Designing a nanobody against a Bradyrhizobium cold-shock domain

The target is a cold-shock domain (CSD) protein from Bradyrhizobium, and the sequence used here may be only one domain of it. The site lies mostly on its beta strands, where a patch of aromatic side chains is bordered by charged ones.

Target sequence: MIASGRVSWFKLDKKFGFVELGEGLGDAFLHVSVLKAAGYVTLPGGTTIRVRLETQADRRRVVEIIEIDTSTALEGEPEPIKRKNAE

Starting nanobody: QVQLVESGGGLVQAGGSLRLSCAASGNLDNVANMGWYRQTPGSQRELVATILRIDGSWAGNTNYVDSVKGRFTISGDNAKNTVYLQMSSLKPEDTAVYYCNLMRLISDSGDLAFYWGQGTQVTVSS

Folding the sequences together gives this model.
């Protein structure tokens, strides 16, 4: 399932975060390995992303990041991030 | 290896309030979040609310299904490994078995374990 969401929170020292999904879908677990596959080590809260989801035990997790838009990131200090798919 | 015990369900009239509790015990290493789900006969369990757990603390990042926003509040007690669901302005449509869920990260590669409580019945009469 493909959905859009916003990064609620990501903490690199814990190696995971969550994406807030729209349309009342709740949240999705996001592991650092999925970010690294997309060329990032972390993302600021508020970042808009388009993701592929999998449901496991009635909980959602991100299995692939399709698009990232950091222009919606909340104010603060964005982590220095190596961007692969700016296009 | 994780146990969840829900309590606080019951019968309440529409417009009333209830507070559900979910106490967690066992191996609580790397808990990512906890949440409340509900189920009516013949349906899948569906999300009600979730709350993040970071460094042994409830971080306050919460998510709700649209139908309960403004009426339900999820919170946690750091000292008791317990989350609560404060339900207000209850409607007959909120009648369901409410389940607590706990998600743990169990590997460096992102593997997860999930635990469910036994459920507690909430019945809202008109």
């Amino acid at each position: 399932m493909i959905a859009s969401g916003r990064v609620s929170w990501f903490k690199l020292d814990k190696k995971f975060g969550f994406v807030e999904l729209g349309e009342g879908l709740g949240d999705a677990f996001l592991h650092v390995s999925v970010l690294k596959a997309a060329g990032y080590v972390t993302l600021p809260g508020g970042t808009t992303i388009r993701v592929r989801l999998e449901t496991q035990a009635d909980r959602r997790r991100v299995v692939e990041i399709i698009e990232i838009d950091t222009s919606t990131a909340l104010e603060g200090e964005p982590e220095p991030i190596k961007r692969k798919n700016a296009e | 290896q994780v146990q969840l015990v829900e309590s606080g369900g019951g019968l309440v009239q529409a417009g009333g309030s209830l507070r559900l509790s979910c106490a967690a015990s066992g191996n609580l290493d790397n808990v990512a979040n906890m949440g409340w789900y509900r189920q009516t006969p013949g349906s899948q369990r569906e999300l009600v609310a979730t709350i993040l757990r970071i460094d042994g603390s409830w971080a306050g990042n919460t998510n709700y299904v649209d139908s309960v926003k403004g009426r339900f509040t999820i919170s946690g007690d750091n000292a008791k490994n317990t989350v609560y669901l404060q339900m207000s302005s209850l409607k007959p449509e909120d009648t369901a078995v409410y389940y607590c869920n706990l998600m743990r990260l169990i590997s460096d590669s992102g593997d997860l374990a999930f635990y469910w409580g036994q459920g507690t019945q909430v019945t809202v009469s008109s």

All structures and binding effects described here are computed, not measured. Residues are numbered sequentially along each chain, without an antibody numbering scheme.

In the starting design, the binder's three loops, CDR1, CDR2 and CDR3, cover the target's aromatic residues W9, F16, F18 and F29. CDR3 and the framework also meet the target segment from Q56 to R59, while binder aspartates pair with target K14 and K15. Each round modifies the current lead, meaning the best design so far, and is judged against it.

1. M103->V changes a CDR3 methionine that rests against target F18, F29 and R59. The variant ranks far worse, and the starting design remains the current lead. No reliable bound structure emerges. Valine is shorter and branches close to the backbone, so it probably cannot fill the space that the flexible methionine reaches.

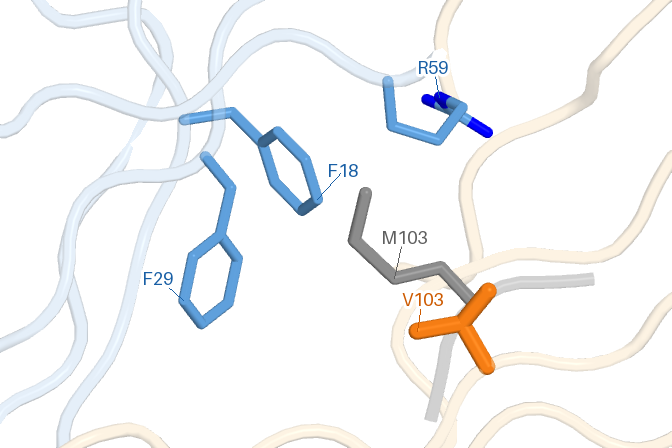
M103->V beside target F18, F29 and R59, with the old side chain in gray, the new one in orange and target residues in blue. Dashes in these pictures mark polar contacts in a single prediction; the text follows the consensus of the predictions, so the two can differ.

2. I54->R + G110->R + F114->H alters CDR2 and CDR3. I54 has no consistent partner, G110 makes backbone hydrogen bonds to target H31 and R61, and F114 lies against target Q56, A57 and R59. Predicted affinity decreases sharply, and the set is discarded. The complex cannot be modelled with confidence. Added positive charge near a site rich in lysine and arginine may contribute, as may the more polar ring, but their effects cannot be separated.

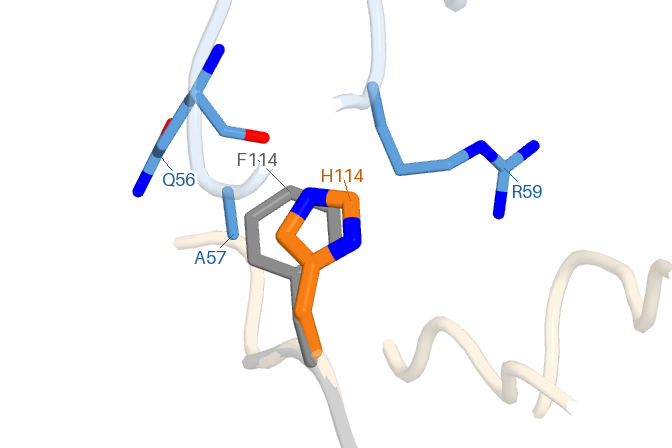
F114->H with target Q56, A57 and R59, the variant overlaid on the earlier design's pose.

3. L105->P + L112->I replaces two CDR3 leucines that share target F29, with L105 also touching target H31 and L112 target R61. The pair ranks worse and is dropped. The binder's placement becomes uncertain. Proline restricts the backbone and isoleucine moves the side-chain branch, so either could disturb the fit around target F29.

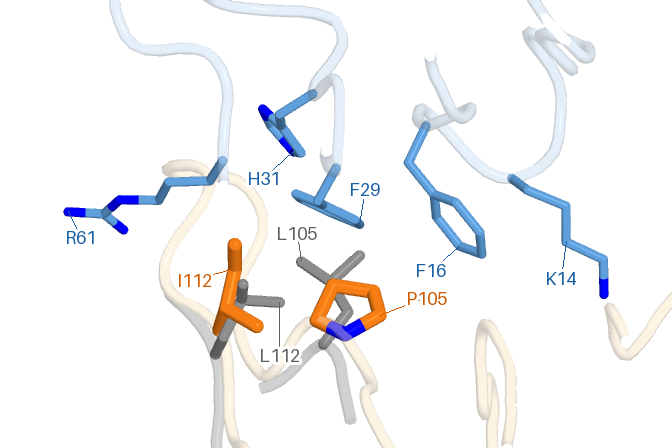
L105->P + L112->I among target K14, F16, F29, H31 and R61.

4. F114->L exchanges the CDR3 ring lying on target Q56, A57 and R59 for an aliphatic side chain. This substitution is predicted to be strongly deleterious and is not kept. It yields no dependable model of the complex. Since leucine is also nonpolar, hydrophobicity alone seems insufficient here.

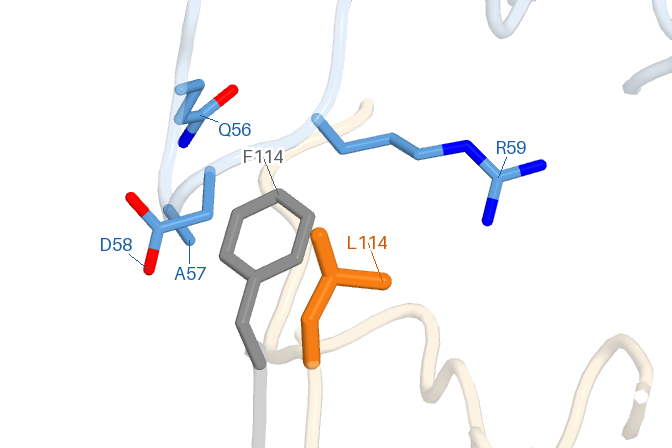
F114->L next to target Q56, A57, D58 and R59.

5. F114->E puts an acid in place of the same ring, beside target Q56, A57 and R59. It is expected to hurt badly, so F114 stays. Glutamate could in principle pair with target R59, but no convincing bound arrangement appears. A charge probably cannot replace the ring's broad packing surface.

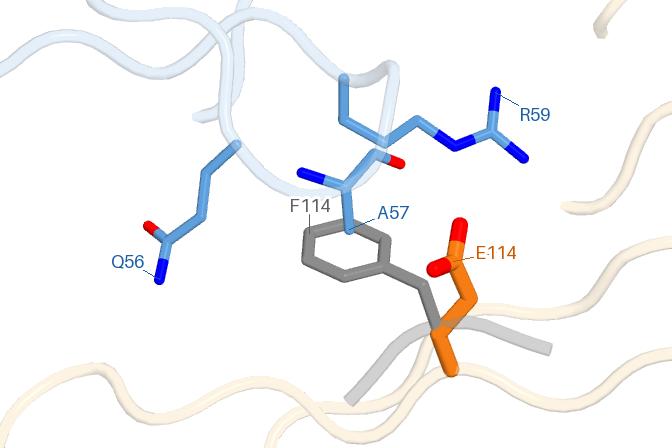
F114->E alongside target Q56, A57 and R59.

6. I54->D + D55->G + G110->I shifts a CDR2 aspartate by one position and enlarges a CDR3 glycine. Beforehand, I54 has no stable contact, D55 forms a salt bridge with target K14, and G110 makes backbone hydrogen bonds to target H31 and R61. The combination is predicted to be roughly neutral, and the current lead stands. D54 takes over the bridge to target K14 but sits near the like-charged target D13, while I110 keeps the backbone bond to target R61. Gains and losses may simply cancel.

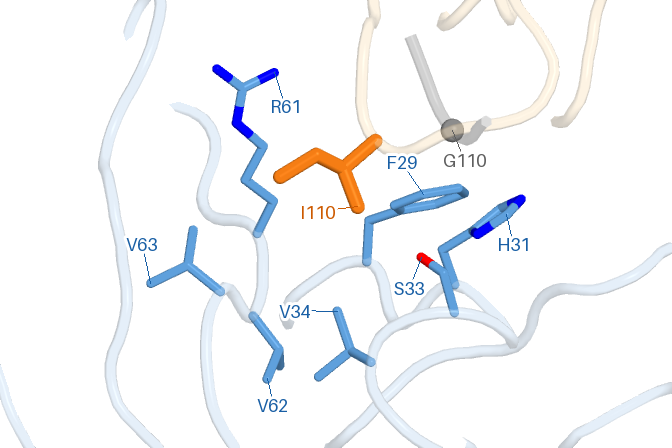
G110->I amid target F29, H31, S33, V34, R61, V62 and V63.

7. D108->K + L112->I changes two CDR3 residues. D108 has a salt bridge to target K15 and a backbone hydrogen bond to target H31, and L112 leans on target F29 and R61. The variant is far inferior by the score and is set aside. Its binding geometry is unresolved. Repulsion between the new lysine and target K15 is plausible, although the isoleucine may also be costly.

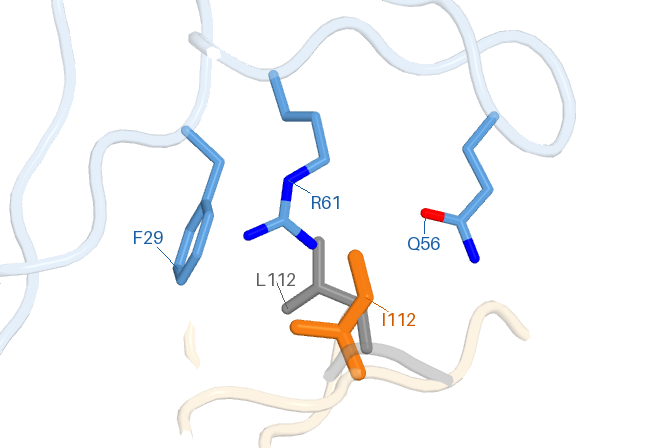
L112->I with target F29, Q56 and R61, the variant superimposed on the earlier design's pose.

8. N30->G + S109->Y affects the edge of the interface. N30 in CDR1 has no lasting contact, and S109 in CDR3 only grazes target H31 and S33. Predicted affinity increases greatly, and this design becomes the current lead. G30 just brushes target F16, and Y109 touches as lightly as the serine did. Elsewhere, binder Y37 gains a hydrogen bond to the backbone of target A57 and binder N61 gains one to target D27, while salt bridges to target D58 and K14 disappear. The direct contacts do not explain the gain, which may reflect a shift in how the binder sits.

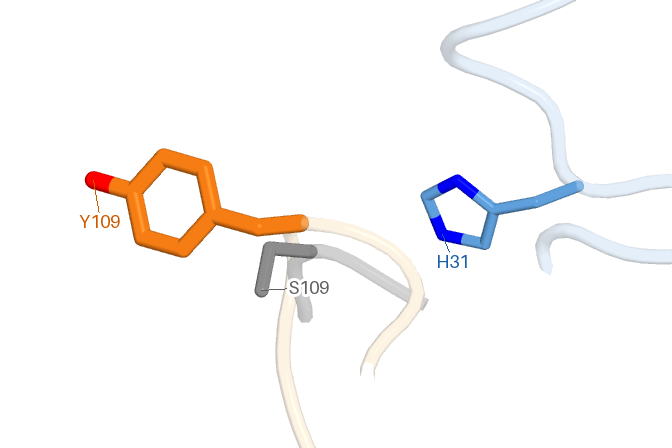
S109->Y near target H31.

9. D108->Q removes the CDR3 charge that pairs with target K15. The result ranks far worse, so the aspartate is retained. Q108 makes a backbone hydrogen bond to target H31 but no salt bridge. Because this substitution stands alone, it suggests more directly than round 7 that the charge pair matters.

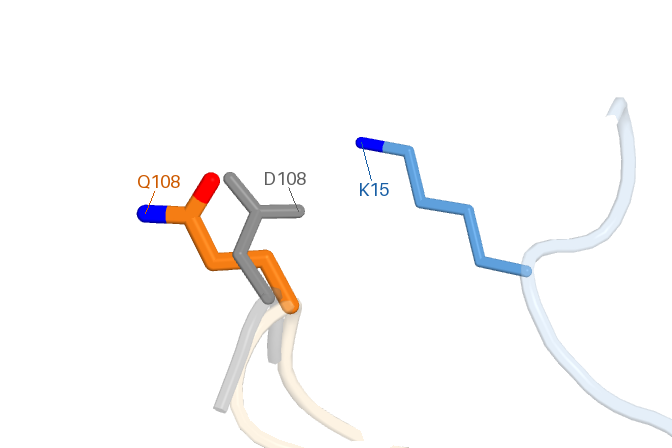
D108->Q beside target K15.

10. Y109->N replaces the CDR3 tyrosine that skims target H31 and S33. Predicted affinity decreases steeply, and Y109 stays. Asparagine makes the same faint contacts, so these do not account for the loss. Some changes from round 8 reverse, including the bond between binder Y37 and target A57. The tyrosine may therefore act indirectly, through loop shape or binder orientation.

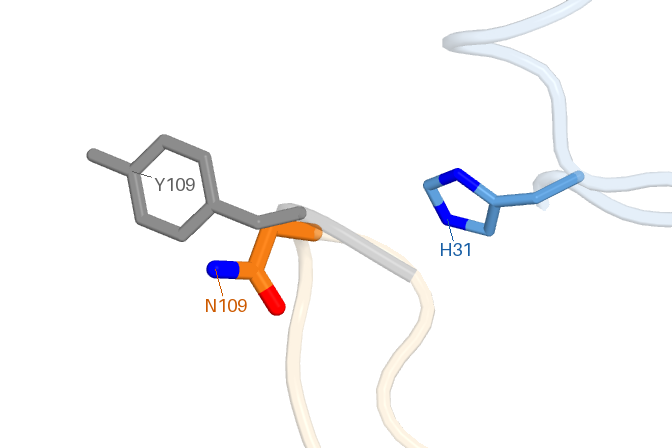
Y109->N near target H31.

11. I54->T + L112->S makes two nonpolar positions polar. I54 in CDR2 now rests on target W9, and L112 in CDR3 on target F29 and R61. Together they are expected to hurt severely, and neither is kept. No trustworthy complex is obtained. Lost hydrophobic packing is a likely cause, at either position or both.

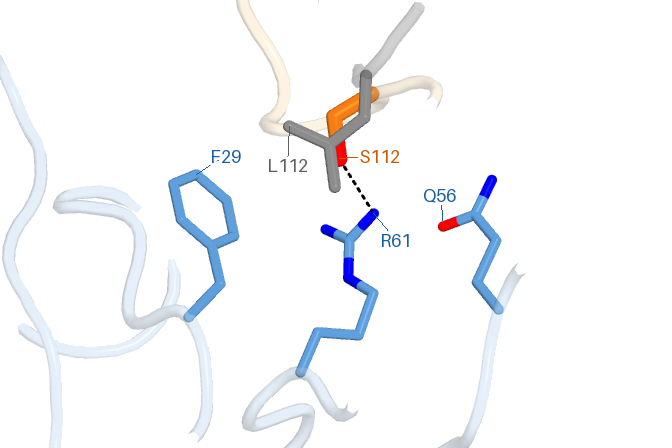
L112->S with target F29, Q56 and R61.

12. F114->S trades the CDR3 ring against target Q56, A57 and R59 for a small polar group. The design ranks far worse and is rejected. Its position on the target is again uncertain. With leucine, glutamate and serine each faring poorly alone, this position appears to need a large, flat side chain.

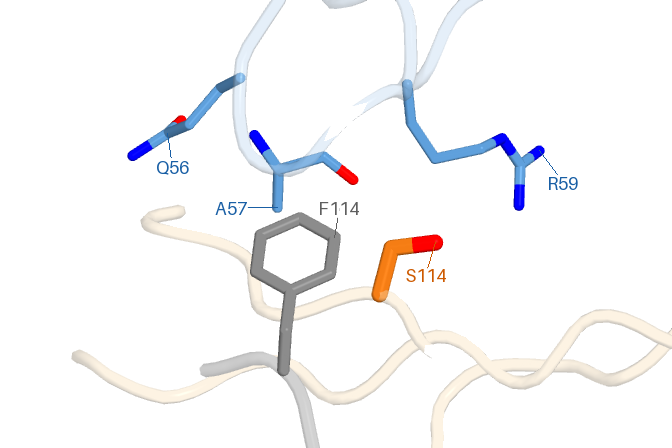
F114->S next to target Q56, A57 and R59.

13. L52->Q changes a CDR2 leucine that contacts target F18 and D27. The substitution is predicted to be beneficial and joins the current lead. Q52 still lies against target F18 and adds hydrogen bonds to target W9, E20 and D27. Binder N61 also switches its hydrogen bond from target D27 to S8. Glutamine probably suits this boundary of the aromatic patch because it preserves packing while its amide satisfies polar groups that leucine cannot.

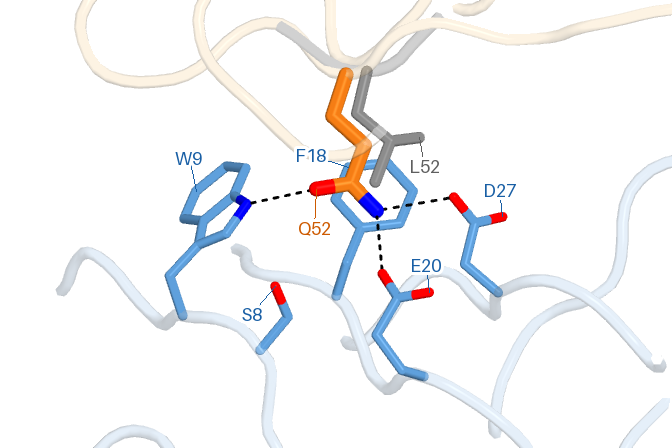
L52->Q among target S8, W9, F18, E20 and D27.

14. L28->F + N33->S + R53->Y spans CDR1 and CDR2. L28 has no regular partner, N33 touches target F18 and hydrogen-bonds to target R59, and R53 just reaches target W9 and F16. The variant is superior by the score, and all three substitutions are carried forward. Binder S33 keeps the bond to target R59, F28 has no persistent contact, and Y53 grazes target W9. Framework L47 replaces Y37 against target R59, and new backbone hydrogen bonds link L47 to target D58 and binder L112 to target Q56. A better fit along this segment may underlie the gain, but no single substitution can be credited.

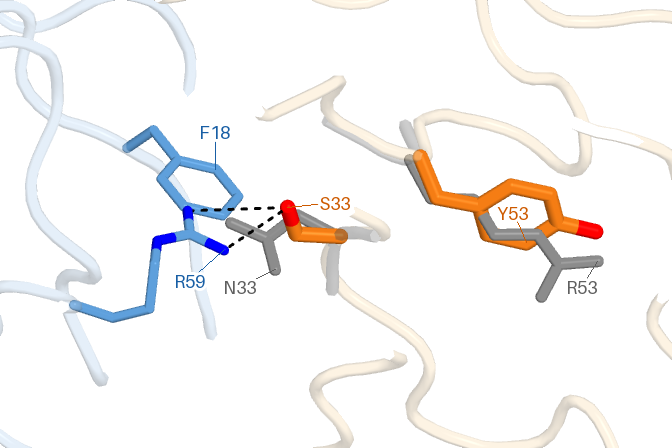
N33->S + R53->Y with target F18 and R59.

15. D108->S + Y109->W + L112->E falls entirely within CDR3. D108 pairs with target K15, Y109 brushes target H31 and S33, and L112 contacts target F29 and R61 and has a backbone bond to target Q56. The set is predicted to be highly deleterious and is discarded. No bound structure can be assigned reliably. Losing the salt bridge and placing an acid against target F29 are both plausible costs, and the tryptophan's own effect is unknown.

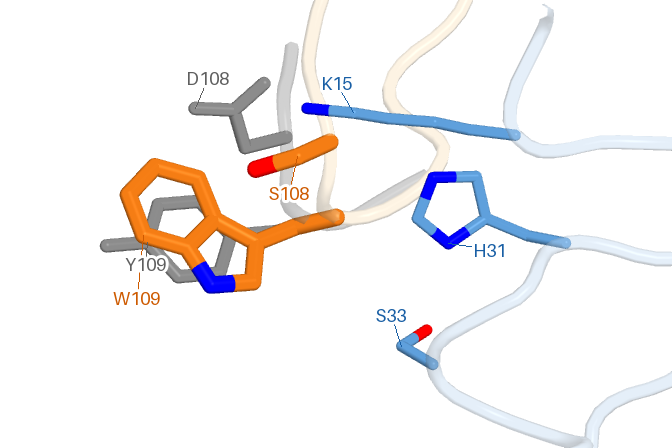
D108->S + Y109->W with target K15, H31 and S33, the variant overlaid on the earlier design's pose.

16. A32->F enlarges a CDR1 alanine nestled against target F16, F18 and F29. The variant ranks far worse, leaving the current lead unchanged. F32 touches the same rings, but binder Q52 loses its hydrogen bond to target E20, binder N61 no longer packs against that residue, and binder M103 loses contact with target F18. The extra bulk probably props the surfaces apart.

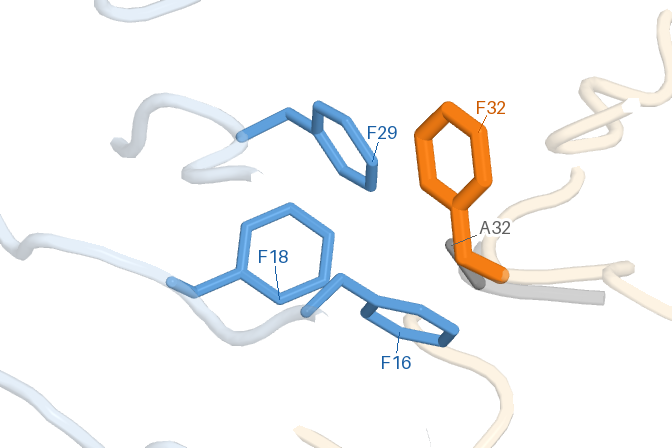
A32->F against target F16, F18 and F29.

The best design overall comes from round 14 and carries L28->F + N30->G + N33->S + L52->Q + R53->Y + S109->Y. It ranks far better than the start, and its interface is predicted with confidence.

Final nanobody: QVQLVESGGGLVQAGGSLRLSCAASGNFDGVASMGWYRQTPGSQRELVATIQYIDGSWAGNTNYVDSVKGRFTISGDNAKNTVYLQMSSLKPEDTAVYYCNLMRLISDYGDLAFYWGQGTQVTVSS

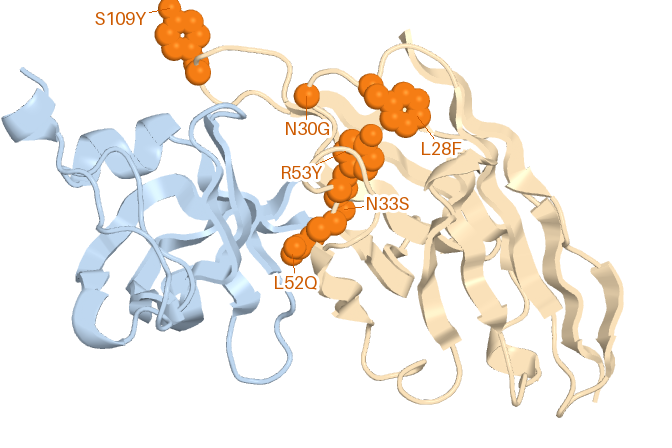
The whole final complex, with the target in pale blue, the binder in pale orange and side chains that differ from the start as orange spheres.

The predictions favor a binder that covers target F16, F18 and F29 with closely fitted nonpolar side chains: a small alanine at 32, a long methionine at 103 and probably leucines at 105 and 112, although those two are tested only in combinations. They also favor phenylalanine at 114 against target Q56, A57 and R59. Around this core, the preferred binder residues are glutamine at 52 to bond with target W9, E20 and D27, aspartate at 108 to pair with target K15, and tyrosine at 109, whose role the contacts leave unexplained. The changes to avoid, because they are expected to hurt, are adding bulk at 32, shortening 103, removing the charge at 108, and giving up the aromatic ring at 109 or 114.